# Exploring a minibinder against a DUF7007 domain

The surface this binder covers spans the C-terminal helix and nearby helices and loops of a DUF7007 domain-containing protein from Oscillospiraceae. The binder is a 94-residue helical minibinder. Nothing here is measured: structures and outcomes alike are computed.

Target: MNWNMILPPETSPWGSVQYCEKVASGIFSVSTASHGGIMVYSELSPLFLPTAWNCGFSFSGWRCFEEDCDAPIVIRELLDRGVLCAPHGMSRAEYEHTIDQSIQHHHPKYWNARVRHEVRVHAAIKRAEEKFR

Starting design: NKKKYEKMIKRIEKKLEKFEKQYKIIKKSHDSKDNSDDEKDQFSSFRRNFGTVVFLYDELEDAYKKGDDEQVEYYKTQLEFRMRNFERLARLLQ

Predicted starting complex, target first:
Amino acid sequence: MNWNMILPPETSPWGSVQYCEKVASGIFSVSTASHGGIMVYSELSPLFLPTAWNCGFSFSGWRCFEEDCDAPIVIRELLDRGVLCAPHGMSRAEYEHTIDQSIQHHHPKYWNARVRHEVRVHAAIKRAEEKFR
Amino acid sequence: NKKKYEKMIKRIEKKLEKFEKQYKIIKKSHDSKDNSDDEKDQFSSFRRNFGTVVFLYDELEDAYKKGDDEQVEYYKTQLEFRMRNFERLARLLQ
Repeated sequence: MNWNMILPPETSPWGSVQYCEKVASGIFSVSTASHGGIMVYSELSPLFLPTAWNCGFSFSGWRCFEEDCDAPIVIRELLDRGVLCAPHGMSRAEYEHTIDQSIQHHHPKYWNARVRHEVRVHAAIKRAEEKFR
Repeated sequence: NKKKYEKMIKRIEKKLEKFEKQYKIIKKSHDSKDNSDDEKDQFSSFRRNFGTVVFLYDELEDAYKKGDDEQVEYYKTQLEFRMRNFERLARLLQ
């Protein structure tokens, strides 16, 4: 698994690529004439909750998330994993609030699944930390 | 397959013990000082990722005990990705 060797997509499901920015290894923000979104290399699916992955669609070896409704899911997943930070000059809480409002409105099923997953993660943290005395 | 999984789980368990020791050291360092908001956010992400690794190991072990080979392979793959992320975050905090 050499994620740094994943090249940017040359095509997109939204038309010809006009602008492409690397968000993380194997994850690219793509803009076209009229649309855009985030394209995630398909082999990176284990990095994502299944309910998050299911909100995208497949295109030519990529999982694609439309810029308005679906891309915030990718941002939330990358924030949770410490892959992304809030933009310079913005608090993490402020950034998360904006992202999470969009997700709760457009993808309540994903949001509820993430909440349940977080409960289990926090229980695991508590168990592990109790061993440190 | 059972003997193969047993060996794999034992290797992962030893790696998890190493990660627990790393986590303890980094947490102690973090708790011993005044942290900026950025440092608090970085540690929170690290703590979350550590919790995910622990959670995934527990799920892997449970799948193995149940003999559910599909779930064993699933959690093994998930755990590999999250352990690499743990190592990356640990390096950032050291």

Each trial mutates the working design, the best so far, and is compared with it.

## Trial 1: F50I

Binder F50, in helix 2, rests on target A128. Can isoleucine stand in?

Prediction: The mutation is strongly deleterious. I50 makes no lasting contact, probably because the branched side chain lacks the ring's reach.

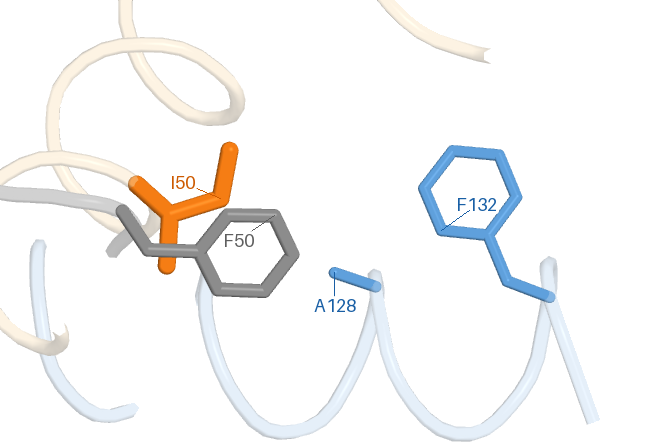
F50I near target A128 and F132, with the old side chain gray, the new one orange and target residues blue. Dashes in these pictures mark polar contacts in a single prediction; the text goes by what most predictions agree on, which may be fewer bonds.

## Trial 2: R48D+T52V+R82K

Binder R48 pairs with target D80 and E118, T52 grazes target V121, and R82 lies against target R81. What follows from changing all three?

Prediction: This is a much poorer predicted binder, and its pose shifts. D48 and V52 meet target I125, while K82 loses contact. Losing the salt bridges and placing D48 near the like-charged target E129 may both hurt.

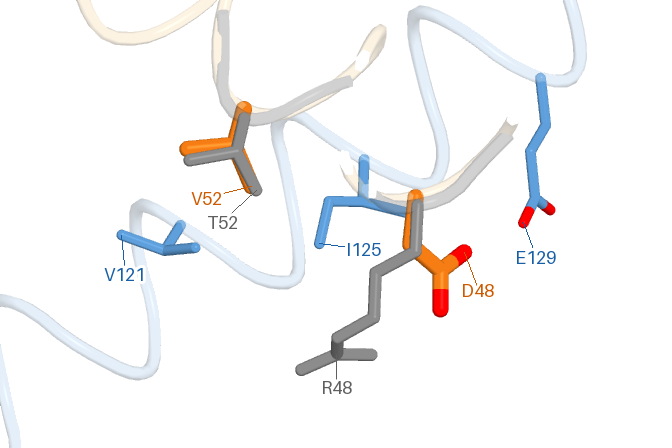
R48D+T52V near target V121, I125 and E129, with the old binder laid onto the new pose.

## Trial 3: V54A

Binder V54 touches target A124 from helix 2. Does its size matter?

Prediction: The effect is neutral. A54 only brushes A124, suggesting this contact contributes little, although a new salt bridge from binder E59 to target R120 may compensate.

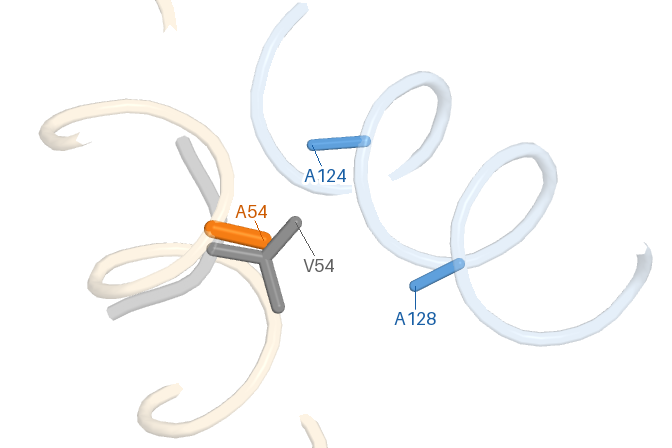
V54A beside target A124 and A128.

## Trial 4: T77V+R88Q+L89F

In helix 3, T77 touches target P46, R88 hydrogen-bonds to the target G82 backbone and touches V83, and L89 meets G82. How do the replacements fare?

Prediction: Together they are strongly deleterious. V77 and F89 keep their partners, but Q88 detaches, making the lost arginine a plausible cause.

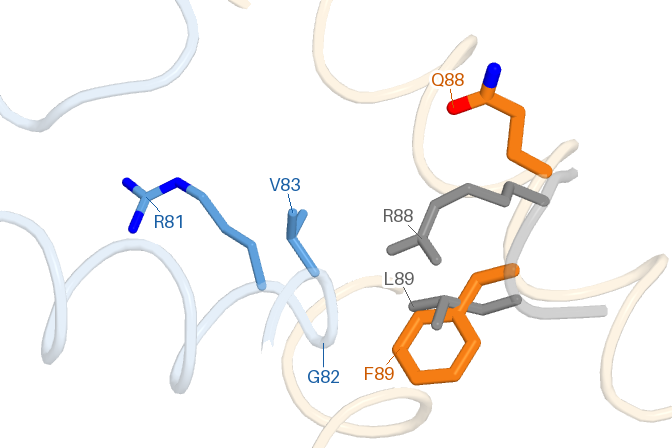
R88Q+L89F beside target R81, G82 and V83.

## Trial 5: R88K

Binder R88 reaches the target loop at G82 and V83. Is lysine equivalent?

Prediction: Binding is predicted to be far poorer. K88 keeps the charge but holds neither contact, so arginine's length and multiple hydrogen-bond donors appear to matter.

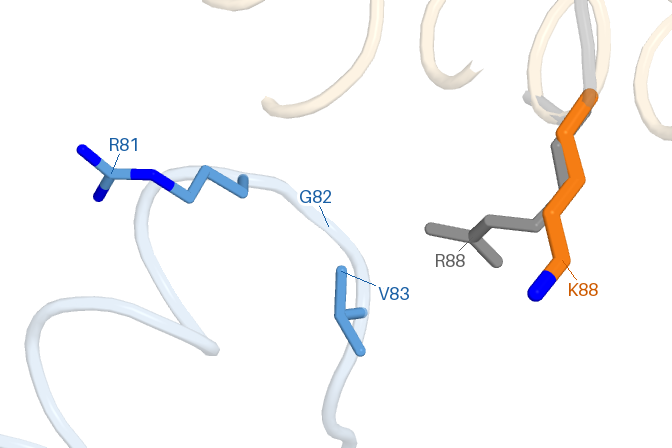
R88K beside target R81, G82 and V83.

## Trial 6: E20M+Y23H+Q78L

Binder E20 skims target K131 and F132, Y23 lies on target F132 and hydrogen-bonds to E129, and Q78 touches target P46. What does this combination do?

Prediction: It is strongly deleterious. M20 gains target A128 and F132, and L78 keeps P46, but H23 scarcely reaches E129. Losing tyrosine's packing and hydrogen bond may outweigh the gains.

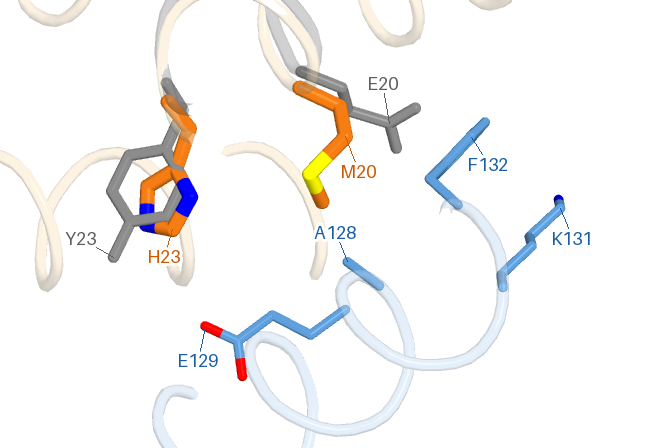
E20M+Y23H near target A128, E129, K131 and F132.

## Trial 7: F55Y+Y74R+L89K

Binder F55 sits against target H117 and R120, Y74 grazes target P50, and L89 touches target G82. How does the trio perform?

Prediction: The result is a far poorer predicted binder. Y55 keeps its partners and R74 has none. K89 hydrogen-bonds to the G82 backbone while binder R88 lets go, suggesting competition for the loop, though no mutation is isolated.

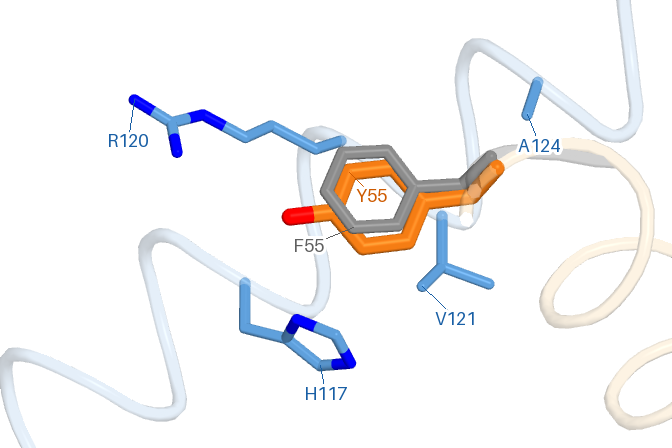
F55Y beside target H117, R120, V121 and A124.

## Trial 8: K24G

Binder K24, in helix 1, leans on target F132. What happens without its side chain?

Prediction: The effect is strongly deleterious. G24 hardly meets F132, and binder F81 and R88 each lose a contact. Glycine removes packing surface and may also loosen the helix.

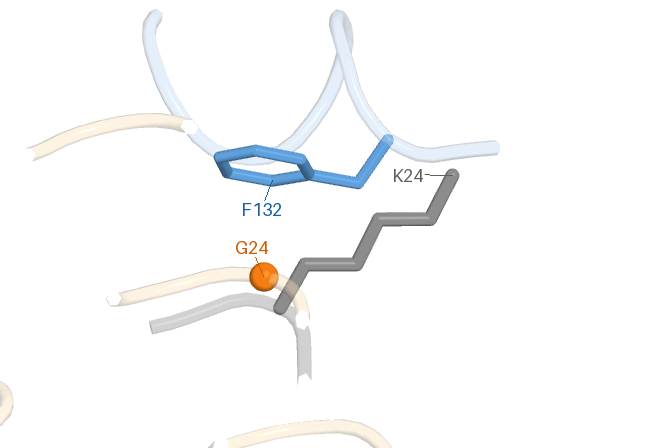
K24G beside target F132.

## Trial 9: R82L

Binder R82, in helix 3, presses against the like-charged target R81. How does leucine compare?

Prediction: The mutation is beneficial and enters the working design. L82 nestles against target L47 and R81, probably trading repulsion for hydrophobic packing. Elsewhere, binder D41 gains a salt bridge to target R92, while a few other contacts lapse.

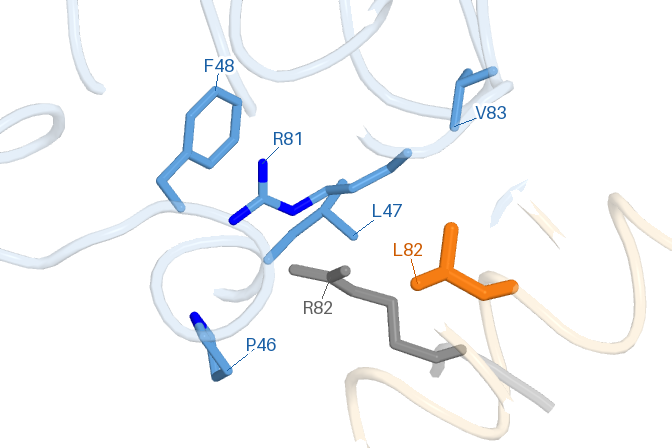
R82L among target P46, L47, F48, R81 and V83.

## Trial 10: F81Y

Neighboring binder F81 now sits among target W3, S25, L44, L47 and V83. What does a hydroxyl change?

Prediction: This is a better predicted binder, and Y81 is carried forward. The ring keeps its contacts and adds a hydrogen bond to the S25 backbone, the likely source of the gain.

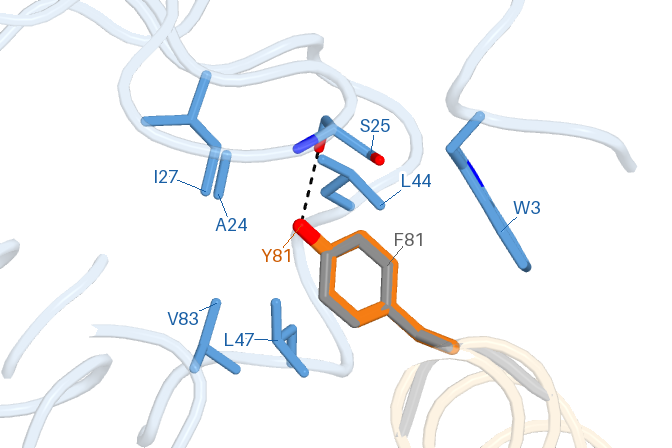
F81Y among target W3, A24, S25, I27, L44, L47 and V83.

## Trial 11: D41E

Binder D41, in helix 2, touches target C85, hydrogen-bonds to the A86 backbone and pairs with R92. Does a longer acid make a difference?

Prediction: The swap is neutral, so D41 stays. E41 preserves these interactions, suggesting either length fits.

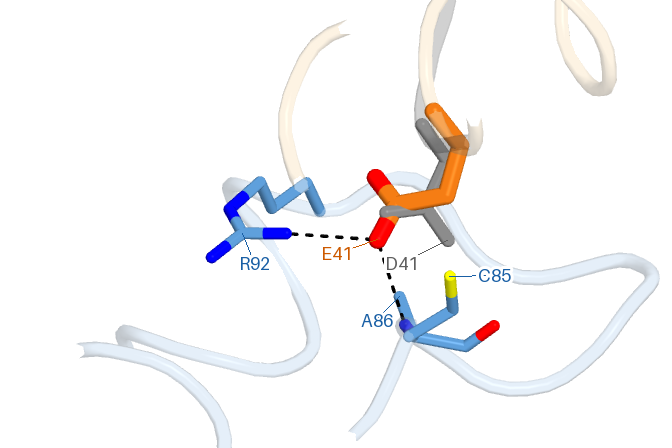
D41E beside target C85, A86 and R92.

## Trial 12: S44M+V54P+D58K

Along helix 2, S44 brushes target R92, V54 now touches target A128, and D58 pairs with target R127. What is the joint effect?

Prediction: The set is deleterious. M44 settles against R92, but P54 and K58 make no stable contact. Proline may distort the helix, and the charge reversal removes a salt bridge.

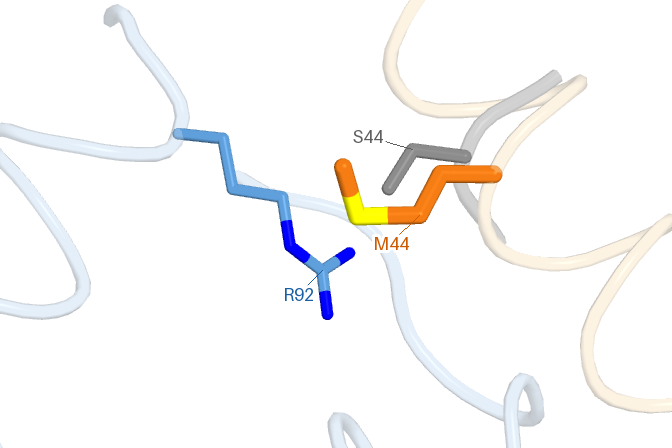
S44M beside target R92.

## Trial 13: G51L

Binder G51 makes only glancing contact with target V121, A124 and I125. What does added bulk do?

Prediction: It is neutral and is not kept. L51 reaches target I125 and E129, but binder Y23 loses its hold on E129, so the changes may cancel.

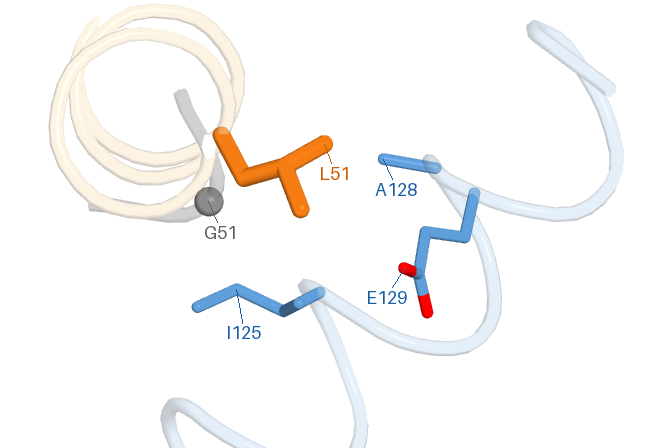
G51L near target I125, A128 and E129.

## Trial 14: R48N+F55Y+Y74D

Binder R48 pairs with target D80 and E118 but lies near target R76, R92 and R114. F55 touches target H117, R120 and V121, and Y74 now meets target P46. How do these mutations combine?

Prediction: They are beneficial, and all three join the working design. N48 hydrogen-bonds to the target L79 backbone and still touches D80, Y55 adds a hydrogen bond to R120, and D74 keeps P46. Reduced repulsion and new hydrogen bonds may explain the gain, but no single mutation can be credited. F55Y was also part of the deleterious set in trial 7.

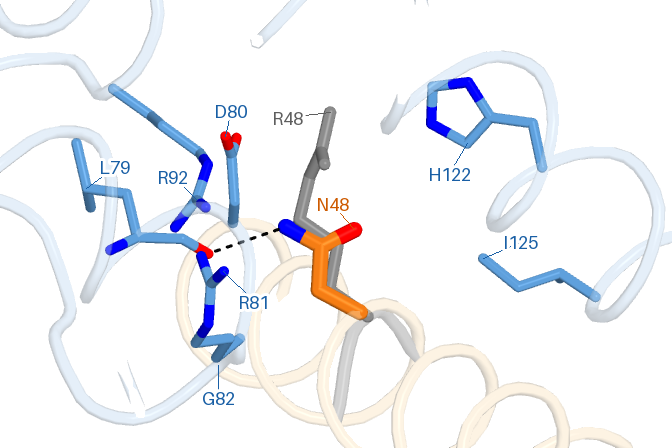
R48N among target L79, D80, R81, G82, R92, H122 and I125.

## Trial 15: N49Q

Binder N49 hydrogen-bonds to the target R81 backbone and touches G82. Is a longer amide interchangeable?

Prediction: The mutation is deleterious. Q49 only skims both residues, and binder T52 loses its hydrogen bond to target D80. The extra carbon probably misplaces the amide.

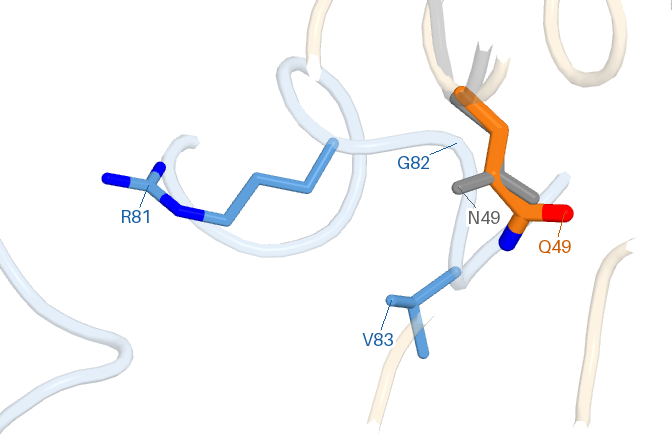
N49Q beside target R81, G82 and V83.

## Trial 16: Q78N

Binder Q78 hydrogen-bonds to the target P46 backbone and touches P46 and L47. What about a shorter amide?

Prediction: The change is neutral, and Q78 remains. N78 makes the same contacts, so this site seems to accept either length.

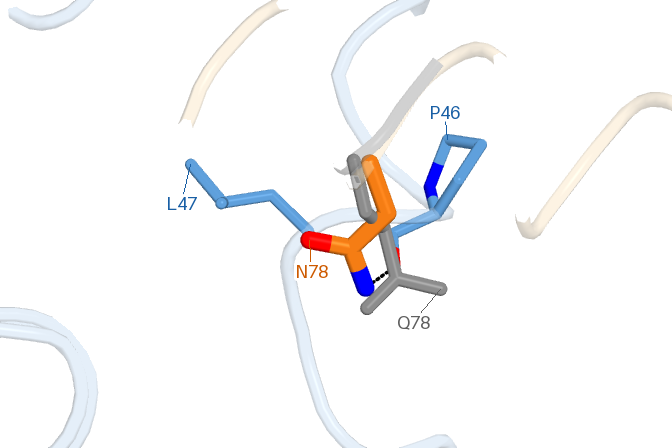
Q78N beside target P46 and L47.

## The resulting design

The best design carries R48N+F55Y+Y74D+F81Y+L82 in place of R82, and is a far better predicted binder than the start, with a confidently modelled interface.

Final design: NKKKYEKMIKRIEKKLEKFEKQYKIIKKSHDSKDNSDDEKDQFSSFRNNFGTVVYLYDELEDAYKKGDDEQVEDYKTQLEYLMRNFERLARLLQ

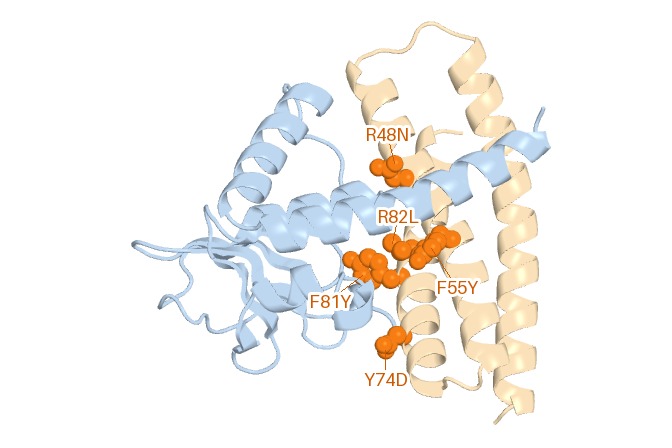
The final complex, with the target pale blue, the binder pale orange and side chains that differ from the start as orange spheres.

## What this target wants

Along the target's C-terminal helix, the predictions favor an aromatic ring at binder position 50 against A128, and lysine over glycine at 24 against F132. Binder Y23, Y55 and D58 engage target E129, R120 and R127, respectively, though these positions were changed only in combinations.

Around target L44, L47 and V83, they favor tyrosine at binder position 81, which both packs and hydrogen-bonds, with hydrophobic leucine at 82.

The target stretch from L79 to A86 offers backbone groups to polar side chains. The predictions favor arginine at binder position 88, asparagine at 49 and, less certainly, asparagine at 48. Either acid serves at 41, and either amide at 78.

They argue against positive charge facing target R81, lysine at binder position 88 and glutamine at 49. Proline at 54 and charge reversal at 48 or 58 are also suspect, although each was tested only alongside other mutations.